# A nanobody on the sulfur carrier subunit of molybdopterin synthase, mutation by mutation

## The covered surface

The binder covers a mixed surface. One part is greasy, formed by strands, and the other is polar and charged, lying mostly on helical segments. The target is the molybdopterin synthase sulfur carrier subunit from Neoptera (possibly one domain of it), a small protein that supplies sulfur for making the molybdenum cofactor. The binder is a nanobody, which reaches its target mainly through three loops, CDR1 to CDR3. Every structure and every effect on binding described here was computed by scoring interfaces with a structure prediction model; none was measured.

Target sequence: MADISAVEIQVLFFAKARELCGKKESQLLIPSATSYDNLLDEIVQKFSLEPIRDNLILAINEEYATSESEVHLKEGDQVAVIPPLSGG

Starting nanobody, the first current lead: QVQLVESGGGLVQAGGSLRLSCAASGITLINYYVGWYRQAPGKERELVAGIFVFQGATYYADSVKGRFTISRDNAKNTVYLQMNSLKPEDTAVYYCAATDTTDVSNDYWGQGTQVTVSS

Modelled complex:
């Protein structure tokens, strides 16, 4: 069982994600250690991004996150929410 | 109107247990960080346990680890603090607070419930 401190990160929204949530950016309080999928689900839940959930990817501090079992975040980290390019 | 109502406080002998409840109305706790705070006379208020209600990640202060357990029941819109192996130094007014995770200056507080642990 994890005993995890909370950190405040900056979430940046692009393209369709920005359109759906109506913001360019937001602060978000999040556990400092979590999984990639849990981080994505938290963002989708809080910012109502369910319609594009399966198409989103996250970049943490300008690097695309891979399917890691654990993500570690610090105060002020930037998480970009990036839908893929629309196109056939 | 947002309201948090704590219950479950009281007088208990050292070594005993109490379960605190924080029932919310006017908000749905799933989008919040909920913390239990305590304040003893002459001391600063301190966070003793917290939970990210959506996914259940928890935090405990060192002074309560292994003795206190925070949990949630989303169907009842309620967060609990199970307090075991109580010590006289746990005596305090306990408050629950719900914090909007996108605006940490925006929080809601309960009225507090007294916990008194006698030796």
């Amino acid at each position: 069982m994890a005993d995890i401190s909370a950190v405040e990160i900056q979430v940046l929204f692009f393209a369709k994600a920005r359109e759906l949530c109506g913001k360019k950016e937001s602060q978000l309080l999040i556990p400092s250690a979590t999984s990639y999928d849990n981080l994505l689900d938290e963002i989708v839940q809080k910012f109502s991004l369910e319609p594009i959930r399966d198409n989103l990817i996250l970049a943490i501090n300008e690097e695309y996150a891979t399917s890691e079992s654990e993500v570690h975040l610090k105060e002020g980290d930037q998480v970009a929410v990036i839908p893929p390019l629309s196109g056939g | 109107q947002v309201q948090l109502v704590e219950s479950g406080g009281g007088l208990v002998q050292a070594g005993g247990s109490l379960r605190l409840s924080c029932a919310a109305s006017g908000i749905t706790l799933i989008n919040y960080y909920v913390g239990w705070y305590r304040q003893a006379p002459g001391k600063e208020r301190e966070l003793v346990a917290g939970i990210f209600v959506f996914q259940g990640a928890t935090y405990y202060a060192d002074s309560v680890k292994g003795r206190f357990t925070i949990s949630r029941d989303n169907a009842k819109n309620t967060v609990y603090l199970q307090m075991n192996s109580l010590k006289p130094e746990d005596t305090a007014v306990y408050y629950c607070a719900a914090t909007d995770t996108t605006d940490v200056s925006n929080d809601y507080w309960g009225q507090g419930t007294q916990v008194t642990v006698s030796s």

Numbering runs sequentially along each chain. In the starting model, the binder's CDR2 spanned both parts of the surface: Phe52 lay on the target's strand residues, while Phe54 and Gln55 reached its helical residues. CDR3 ran beside the target's Leu29, Lys46 and Phe47. CDR1 added Tyr33 against Leu29, and the framework residue Lys65 formed a salt bridge with the target's Asp3.

## Phe52, Phe54 and the CDR2 face

The first mutant put valine in place of Phe52 and arginine in place of Tyr59. Phe52 had packed against the target's Ala6, Leu29, Ile30 and Pro31, whereas Tyr59 only grazed Asp3 and Ile4. Against the current lead, the pair likely lost on binding, by a wide margin, and the lead stayed as it was. The model found no reliable placement for the variant. Valine, smaller and without a ring, probably covered the greasy patch less well.

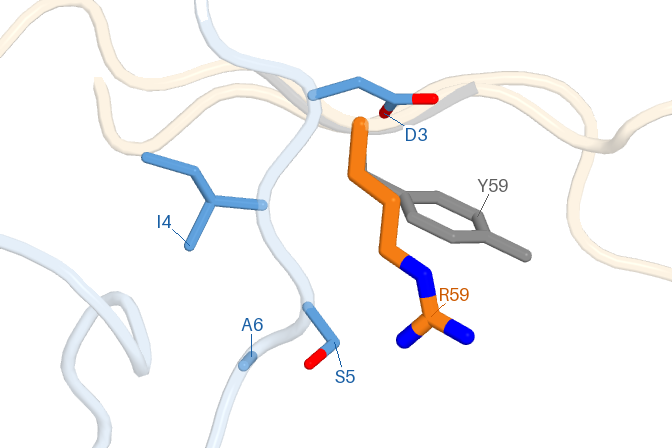
Arginine in place of Tyr59 (new side chain orange, old one gray), laid onto the earlier pose near the target's Asp3, Ile4, Ser5 and Ala6 (blue). These views use one predicted model apiece and draw its polar contacts as dashes; the text goes by what most predictions agree on, which may be fewer bonds.

The next mutant carried lysine in place of Phe54 and leucine in place of Val104. Phe54 had packed on the target's Asp41, Glu42 and Gln45, and Val104 on its Glu8 and Leu29. The computed verdict was that the two mutations made the binder bind the target far worse, so neither was kept. No dependable contacts emerged. Lysine offers a charge opposite to the two acids, but that apparently did not make up for the lost aromatic ring, if position 54 was the cause.

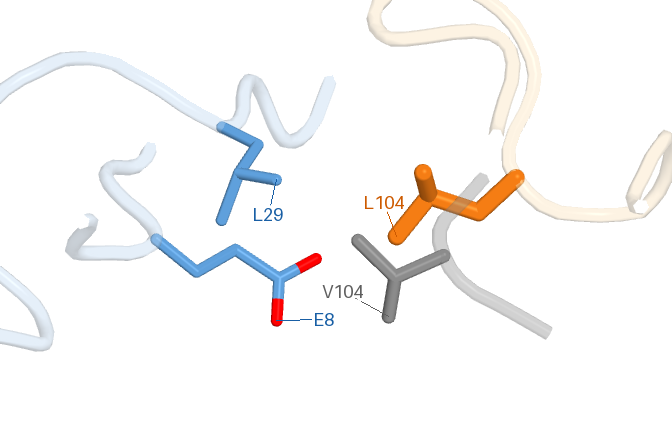
Leucine in place of Val104, laid onto the earlier pose beside the target's Glu8 and Leu29.

Three mutations came next: glycine in place of Asn31, phenylalanine in place of Tyr59 and glycine in place of Thr101. Asn31 had hydrogen-bonded to the target's Gln45 through its side chain and to Lys46 through its backbone. Thr101 had paired backbone to backbone with Leu29 and packed on it. In terms of predicted binding, the mutant was a step backward from the current lead, which remained in place. Both glycines kept their backbone hydrogen bonds, and Phe59 now packed on the target's Ser5. Asp100 exchanged its salt bridge with Lys46 for a backbone hydrogen bond, Asp103 gained contacts with Ser26, Thr58 lost its backbone pairing with Ile4, and Val104 lost Leu29. The glycines, having no side chains, likely cost the Gln45 hydrogen bond and the packing on Leu29.

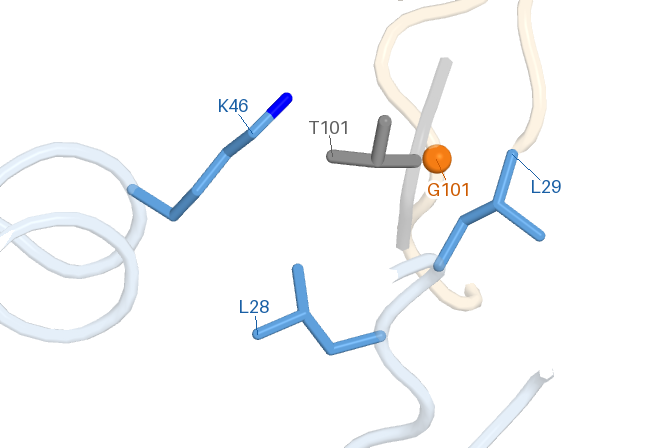
Glycine in place of Thr101, with the target's Leu28, Leu29 and Lys46.

Another triple mutant had threonine in place of Ile30, tyrosine in place of Phe52 and proline in place of Tyr59. Ile30 had only brushed the target's Gln45; Phe52 still covered Ala6, Leu29, Ile30 and Pro31. Against the current lead, this combination likely lost on binding, and heavily, so it was dropped. Its pose was too uncertain to read. Tyrosine keeps the ring but adds a polar hydroxyl, which may have suited the greasy patch poorly.

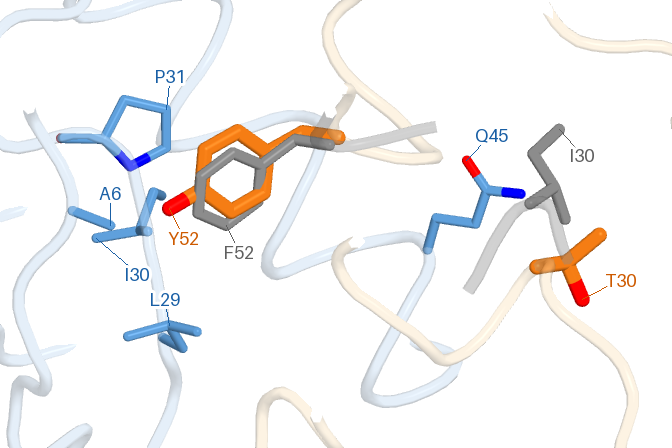
Tyrosine in place of Phe52 and threonine in place of Ile30, near the target's Ala6, Leu29, Ile30, Pro31 and Gln45.

## The CDR3 loop beside Lys46 and Phe47

Here phenylalanine replaced Tyr33, threonine replaced Asp100 and isoleucine replaced Thr101. Tyr33 had packed on the target's Leu29, Asp100 had formed a salt bridge with Lys46, and Thr101 had both paired with and packed on Leu29. The model expected the three mutations to make the binder bind the target far worse, and the current lead was unchanged. With no trustworthy placement, the contacts do not show which mutation did the harm.

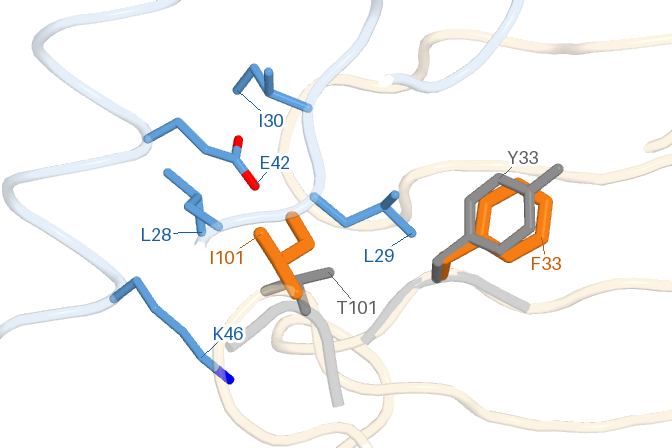
Isoleucine in place of Thr101 and phenylalanine in place of Tyr33, laid onto the earlier pose near the target's Leu28, Leu29, Ile30, Glu42 and Lys46.

The following mutant combined valine in place of Ile30, asparagine in place of Asp100 and tryptophan in place of Thr102. Thr102 had packed on the target's Lys46 and Phe47, next to the salt bridge from Asp100. In terms of predicted binding, this was a large step backward from the current lead, which was kept. The new side chains could not be placed with confidence. Tryptophan is far bulkier than threonine and may simply not have fitted.

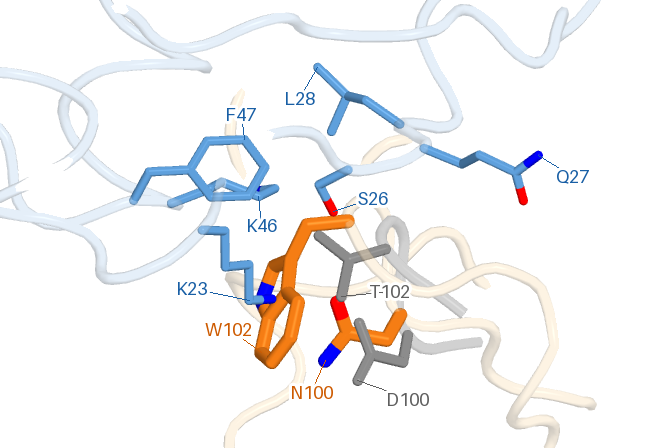
Tryptophan in place of Thr102 and asparagine in place of Asp100, with the target's Lys23, Ser26, Gln27, Leu28, Lys46 and Phe47.

Next, glycine stood in place of Gln55, phenylalanine in place of Tyr59 and arginine in place of Thr102. Gln55 had packed on the target's Asn38 and hydrogen-bonded to both its backbone and its side chain. Against the current lead, the trio likely lost on binding by a large margin, and none of it was carried forward. The model gave no firm contacts. One plausible cost was arginine's positive charge beside the target's Lys46.

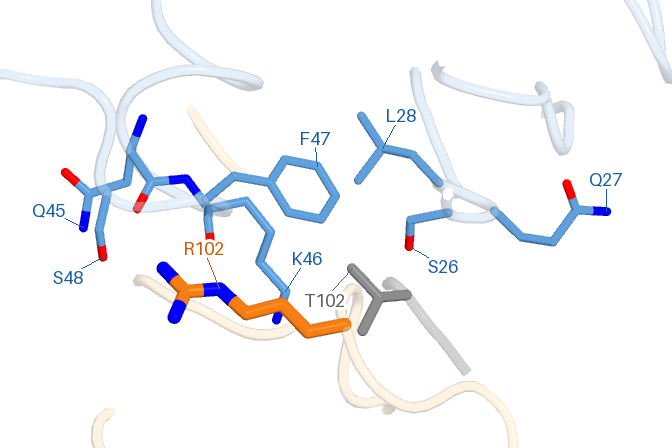
Arginine in place of Thr102, laid onto the earlier pose near the target's Ser26, Gln27, Leu28, Gln45, Lys46, Phe47 and Ser48.

A double mutant then had glutamate in place of Gln55 and proline in place of Asp100, altering the hydrogen bonds to Asn38 and the salt bridge to Lys46. The model judged that the pair made the binder bind the target worse, though not drastically so, and the current lead stood. Neither new residue had a dependable position. Glutamate brought a negative charge toward a region that already holds the target's Asp41 and Glu42, a likely source of repulsion.

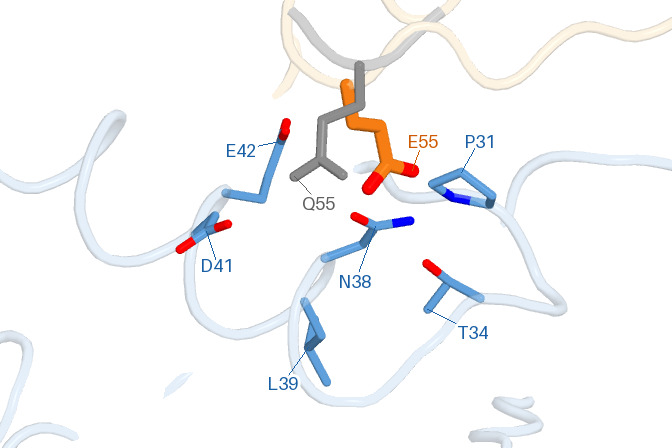
Glutamate in place of Gln55, with the target's Pro31, Thr34, Asn38, Leu39, Asp41 and Glu42.

Serine then took the place of both Thr58 and Thr102. Thr58 had hydrogen-bonded to the backbone of the target's Ala2 and paired backbone to backbone with Ile4; Thr102 had packed on Lys46 and Phe47. In terms of predicted binding, the mutant was an improvement over the current lead, and with both serines it became the new one. Ser102 kept the same two partners, while Ser58 only skimmed Ala2 and Ile4. The listed contacts therefore do not explain the gain.

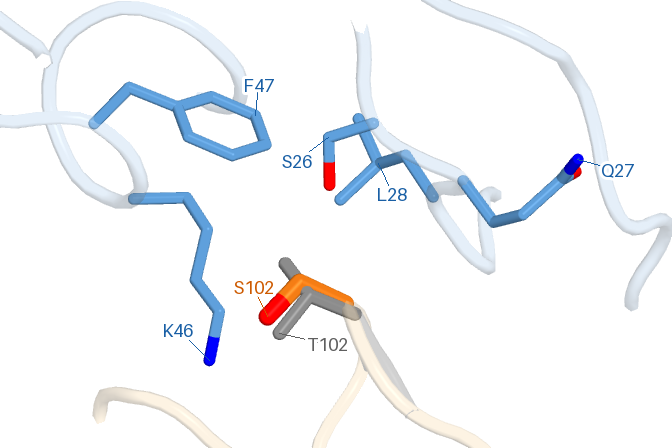
Serine in place of Thr102, with the target's Ser26, Gln27, Leu28, Lys46 and Phe47.

## Where CDR2 and CDR3 work side by side

On this new lead, threonine replaced Phe54, leucine replaced Ala57, and threonine returned in place of Ser102. Phe54 had packed on the target's Asp41, Glu42 and Gln45, Ala57 on Pro31, and Ser102 on Lys46 and Phe47. Against the current lead, the mutant likely lost on binding, by a wide margin, and was set aside. No clear pose resulted. Threonine at 54 is small and has no ring to spread over the helical residues, which may have contributed.

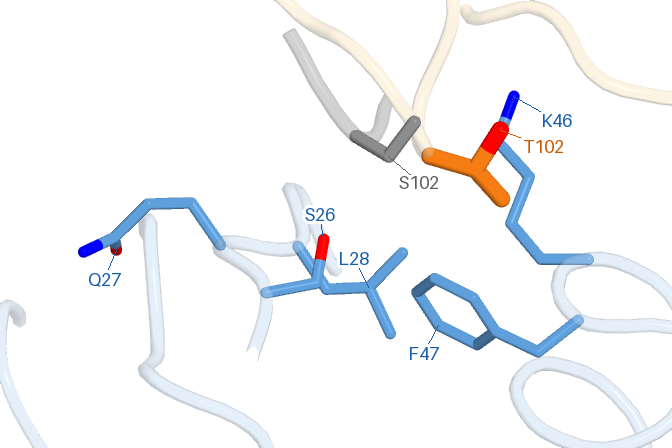
Threonine in place of Ser102, laid onto the earlier pose near the target's Ser26, Gln27, Leu28, Lys46 and Phe47.

Another mutant put leucine in place of Tyr59, methionine in place of Asp100 and threonine in place of Ser102. Tyr59 by now packed on the target's Ile4, Asp100 held its salt bridge with Lys46, and Ser102 lay on Lys46 and Phe47. The model predicted that these mutations made the binder bind the target better, and all three entered the new current lead alongside Ser58. Leu59 packed on Ile4, Ser5 and Ala6, Thr102 kept its partners, and Met100 had no steady contact. Asn31 lost its backbone hydrogen bond to Lys46, and Gln55 its packing on Glu42. Leucine's broader greasy contact may have helped, but the three mutations were not tested apart.

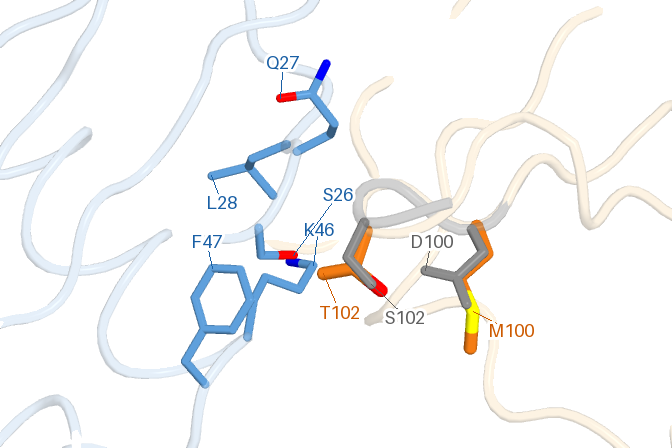
Threonine in place of Ser102 and methionine in place of Asp100, with the target's Ser26, Gln27, Leu28, Lys46 and Phe47.

The next pair was threonine in place of Phe52 and leucine in place of Thr102. Phe52 still covered the target's Ala6, Leu29, Ile30 and Pro31, and Thr102 still touched Lys46 and Phe47. In terms of predicted binding, the pair was a large step backward from the current lead, which did not change. The model could not settle the variant's contacts. Threonine, small and partly polar, was probably a weak substitute for phenylalanine on the greasy patch.

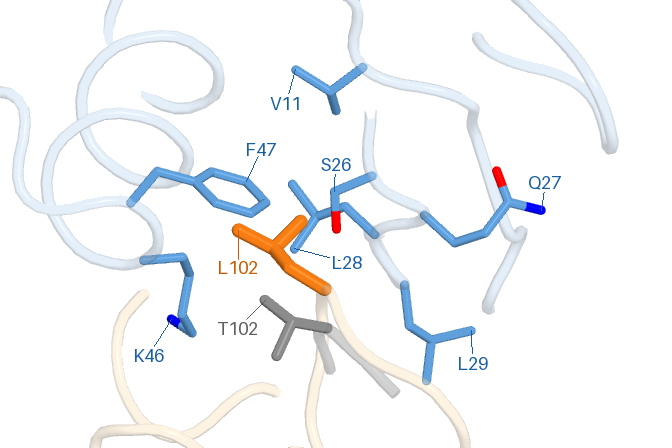
Leucine in place of Thr102, laid onto the earlier pose near the target's Val11, Ser26, Gln27, Leu28, Leu29, Lys46 and Phe47.

## The helical residues around Gln45

Two positive charges came next, with lysine in place of Ile30 and arginine in place of Phe54. Ile30 had lightly touched the target's Gln45 and Lys46, and Phe54 had packed on Asp41, Glu42 and Gln45. Against the current lead, the pair likely lost on binding, and severely, so the lead held. Its placement was unreliable. As with lysine earlier, a charge opposite to the acids did not visibly compensate for the missing ring.

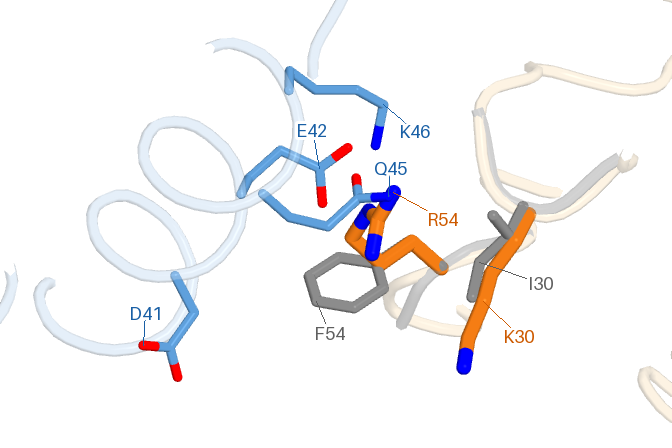
Arginine in place of Phe54 and lysine in place of Ile30, laid onto the earlier pose near the target's Asp41, Glu42, Gln45 and Lys46.

A gentler pair followed, with tyrosine in place of Phe54 and isoleucine in place of Leu59, which had packed on the target's Ile4, Ser5 and Ala6. The model expected the binder to bind the target no differently, and the current lead was retained. Tyr54 packed on Glu42 and Gln45 but no longer on Asp41, while Ile59 kept all three of its predecessor's partners. Both swaps preserved the general character of the side chain, aromatic in one case and greasy in the other, which probably explains the tie.

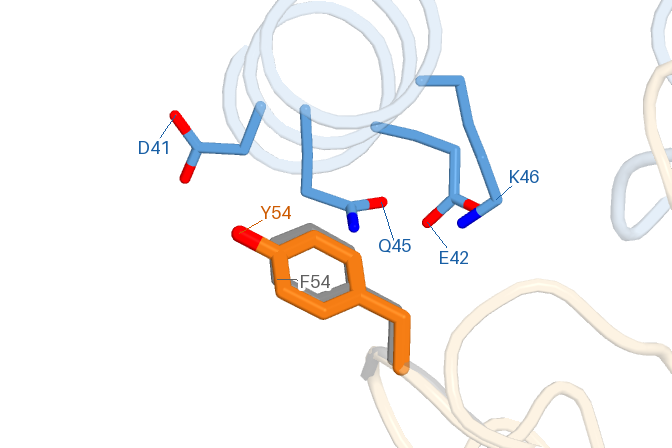
Tyrosine in place of Phe54, with the target's Asp41, Glu42, Gln45 and Lys46.

Glutamine in place of Phe54, tyrosine in place of Leu59 and asparagine in place of Thr102 made up another mutant. The old residues lay on the target's helical acids and Gln45, on Ile4 to Ala6, and on Lys46 and Phe47, respectively. In terms of predicted binding, it was a large step backward from the current lead, and nothing was adopted. No confident contacts were available. Glutamine is polar and has no ring, a likely handicap at 54, although the other two mutations may have contributed.

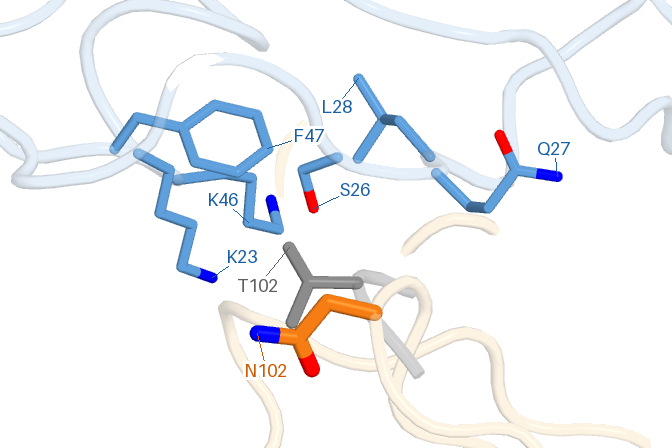
Asparagine in place of Thr102, laid onto the earlier pose near the target's Lys23, Ser26, Gln27, Leu28, Lys46 and Phe47.

## The strand residues from Leu29 to Pro31

Asparagine in place of Phe52, methionine in place of Leu59 and leucine in place of Val104 were tried together. These positions had covered the target's Ala6 and Leu29 to Pro31, its Ile4 to Ala6, and its Glu8 and Leu29. Against the current lead, the trio likely lost on binding by a wide margin, and the lead was kept. The pose remained unresolved. Asparagine's polar side chain was probably a poor match for the greasy patch.

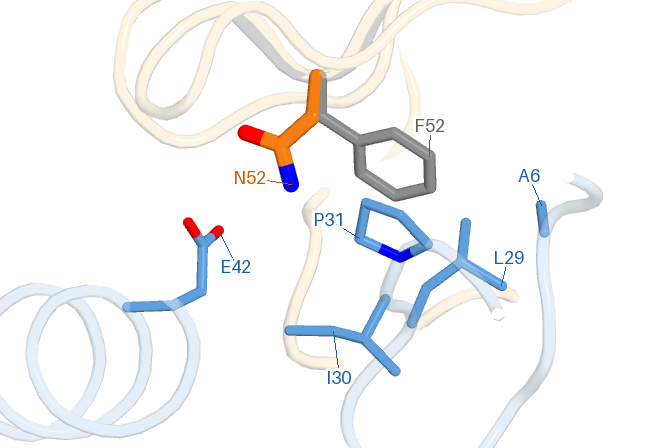
Asparagine in place of Phe52, laid onto the earlier pose near the target's Ala6, Leu29, Ile30, Pro31 and Glu42.

The next mutant had asparagine in place of Ile30 and tyrosine in place of both Ala57 and Leu59. Ile30 made only light contact with the target's Gln45 and Lys46, Ala57 packed on Pro31, and Leu59 on Ile4, Ser5 and Ala6. The model's verdict was that the mutations made the binder bind the target far worse, and they were discarded. No firm new contacts could be read. Tyrosine is much larger than alanine and may have crowded the space beside Pro31.

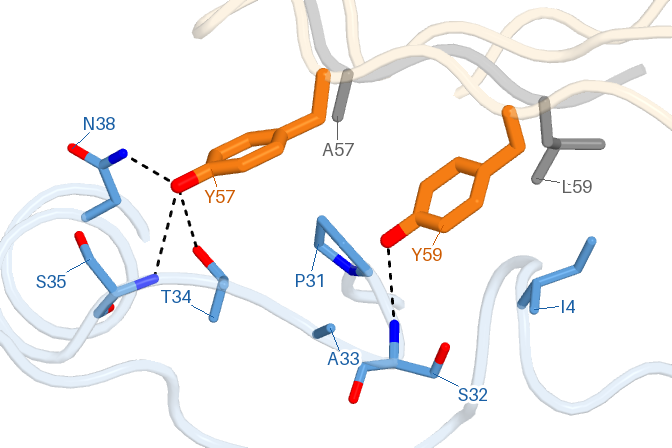
Tyrosine in place of Leu59 and of Ala57, with the target's Ile4, Pro31, Ser32, Ala33, Thr34, Ser35 and Asn38.

Leucine in place of Phe52, asparagine in place of Gln55 and leucine in place of Thr101 followed. Gln55 now hydrogen-bonded to the backbone of the target's Asn38 and packed on it, while Phe52 and Thr101 both met Leu29. In terms of predicted binding, this was a large step backward from the current lead, which was unaffected. The variant had no dependable placement. Leucine is greasy but lacks phenylalanine's flat ring, so greasiness alone may not be enough at 52.

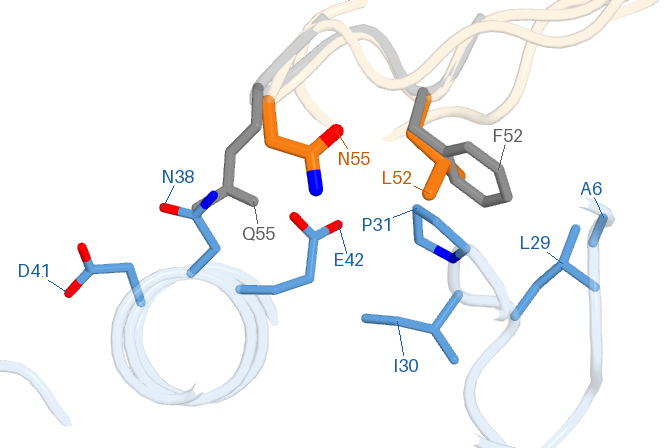
Leucine in place of Phe52 and asparagine in place of Gln55, laid onto the earlier pose near the target's Ala6, Leu29, Ile30, Pro31, Asn38, Asp41 and Glu42.

The last mutant had threonine in place of Asn31, proline in place of Leu59 and valine in place of Thr101. Asn31 had hydrogen-bonded to the target's Gln45, Leu59 had packed on Ile4, Ser5 and Ala6, and Thr101 had paired with and packed on Leu29. Against the current lead, the combination likely lost on binding, again by a wide margin. Its contacts could not be resolved, so they do not show which mutation mattered most.

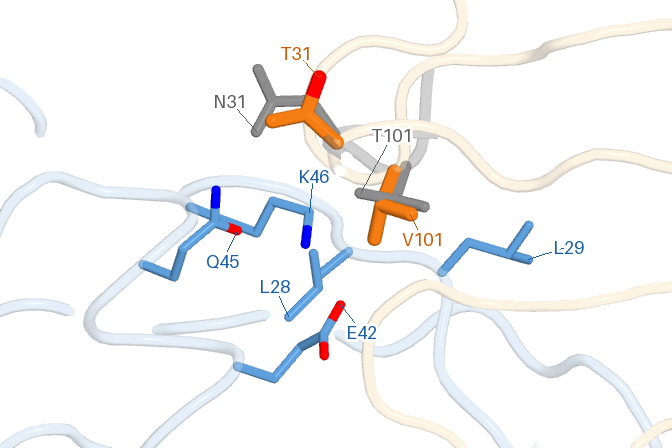
Valine in place of Thr101 and threonine in place of Asn31, laid onto the earlier pose near the target's Leu28, Leu29, Glu42, Gln45 and Lys46.

The best design overall was therefore the lead carrying Ser58, Leu59 and Met100, with threonine back at 102. It was predicted to bind far better than the starting nanobody, with moderate confidence in its interface.

Final nanobody: QVQLVESGGGLVQAGGSLRLSCAASGITLINYYVGWYRQAPGKERELVAGIFVFQGASLYADSVKGRFTISRDNAKNTVYLQMNSLKPEDTAVYYCAATMTTDVSNDYWGQGTQVTVSS

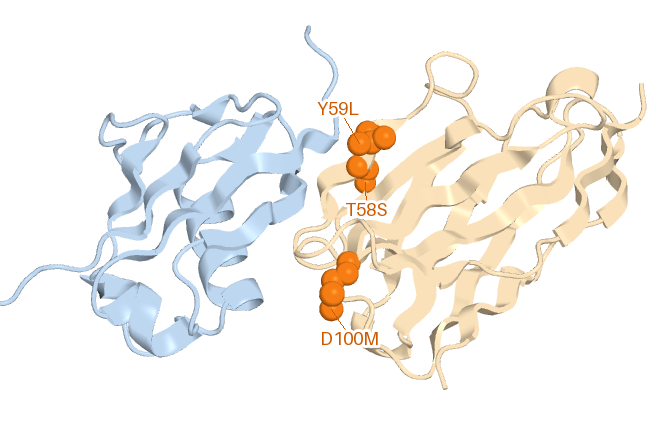
The whole final complex, with the target pale blue, the binder pale orange and the side chains that differ from the start shown as orange spheres.

## What this target wants from a binder

The predictions favor a large, greasy aromatic at binder position 52, over the target's Ala6, Leu29, Ile30 and Pro31. Valine, tyrosine, threonine, asparagine and leucine all appeared there in mutants that lost heavily, though always with other mutations. Position 54, facing Asp41, Glu42 and Gln45, favors an aromatic: phenylalanine served, and tyrosine held level in a pair. Lysine, arginine, threonine and glutamine appeared only in losing mutants, so matching the acids with positive charge is not a safe bet.

At 59, leucine or isoleucine suits the target's Ile4, Ser5 and Ala6. At 102, small threonine or serine fits beside Lys46 and Phe47, while tryptophan, arginine, leucine and asparagine came only with losses. Gln55, reaching Asn38, and Thr101, pairing with Leu29, are best left alone, since every mutant that changed either one lost. Small Ala57 also looks worth keeping beside Pro31.

The salt bridge from Asp100 to Lys46 seems dispensable, because methionine replaced it in an improved design, although its own effect was never isolated. The same doubt covers Ser58. Lys65, paired with the target's Asp3, was never varied. Overall, the predictions favor keeping the two CDR2 aromatics, adding greasy contact at 59, and avoiding bulk at 102 and shortened or charged replacements at 55.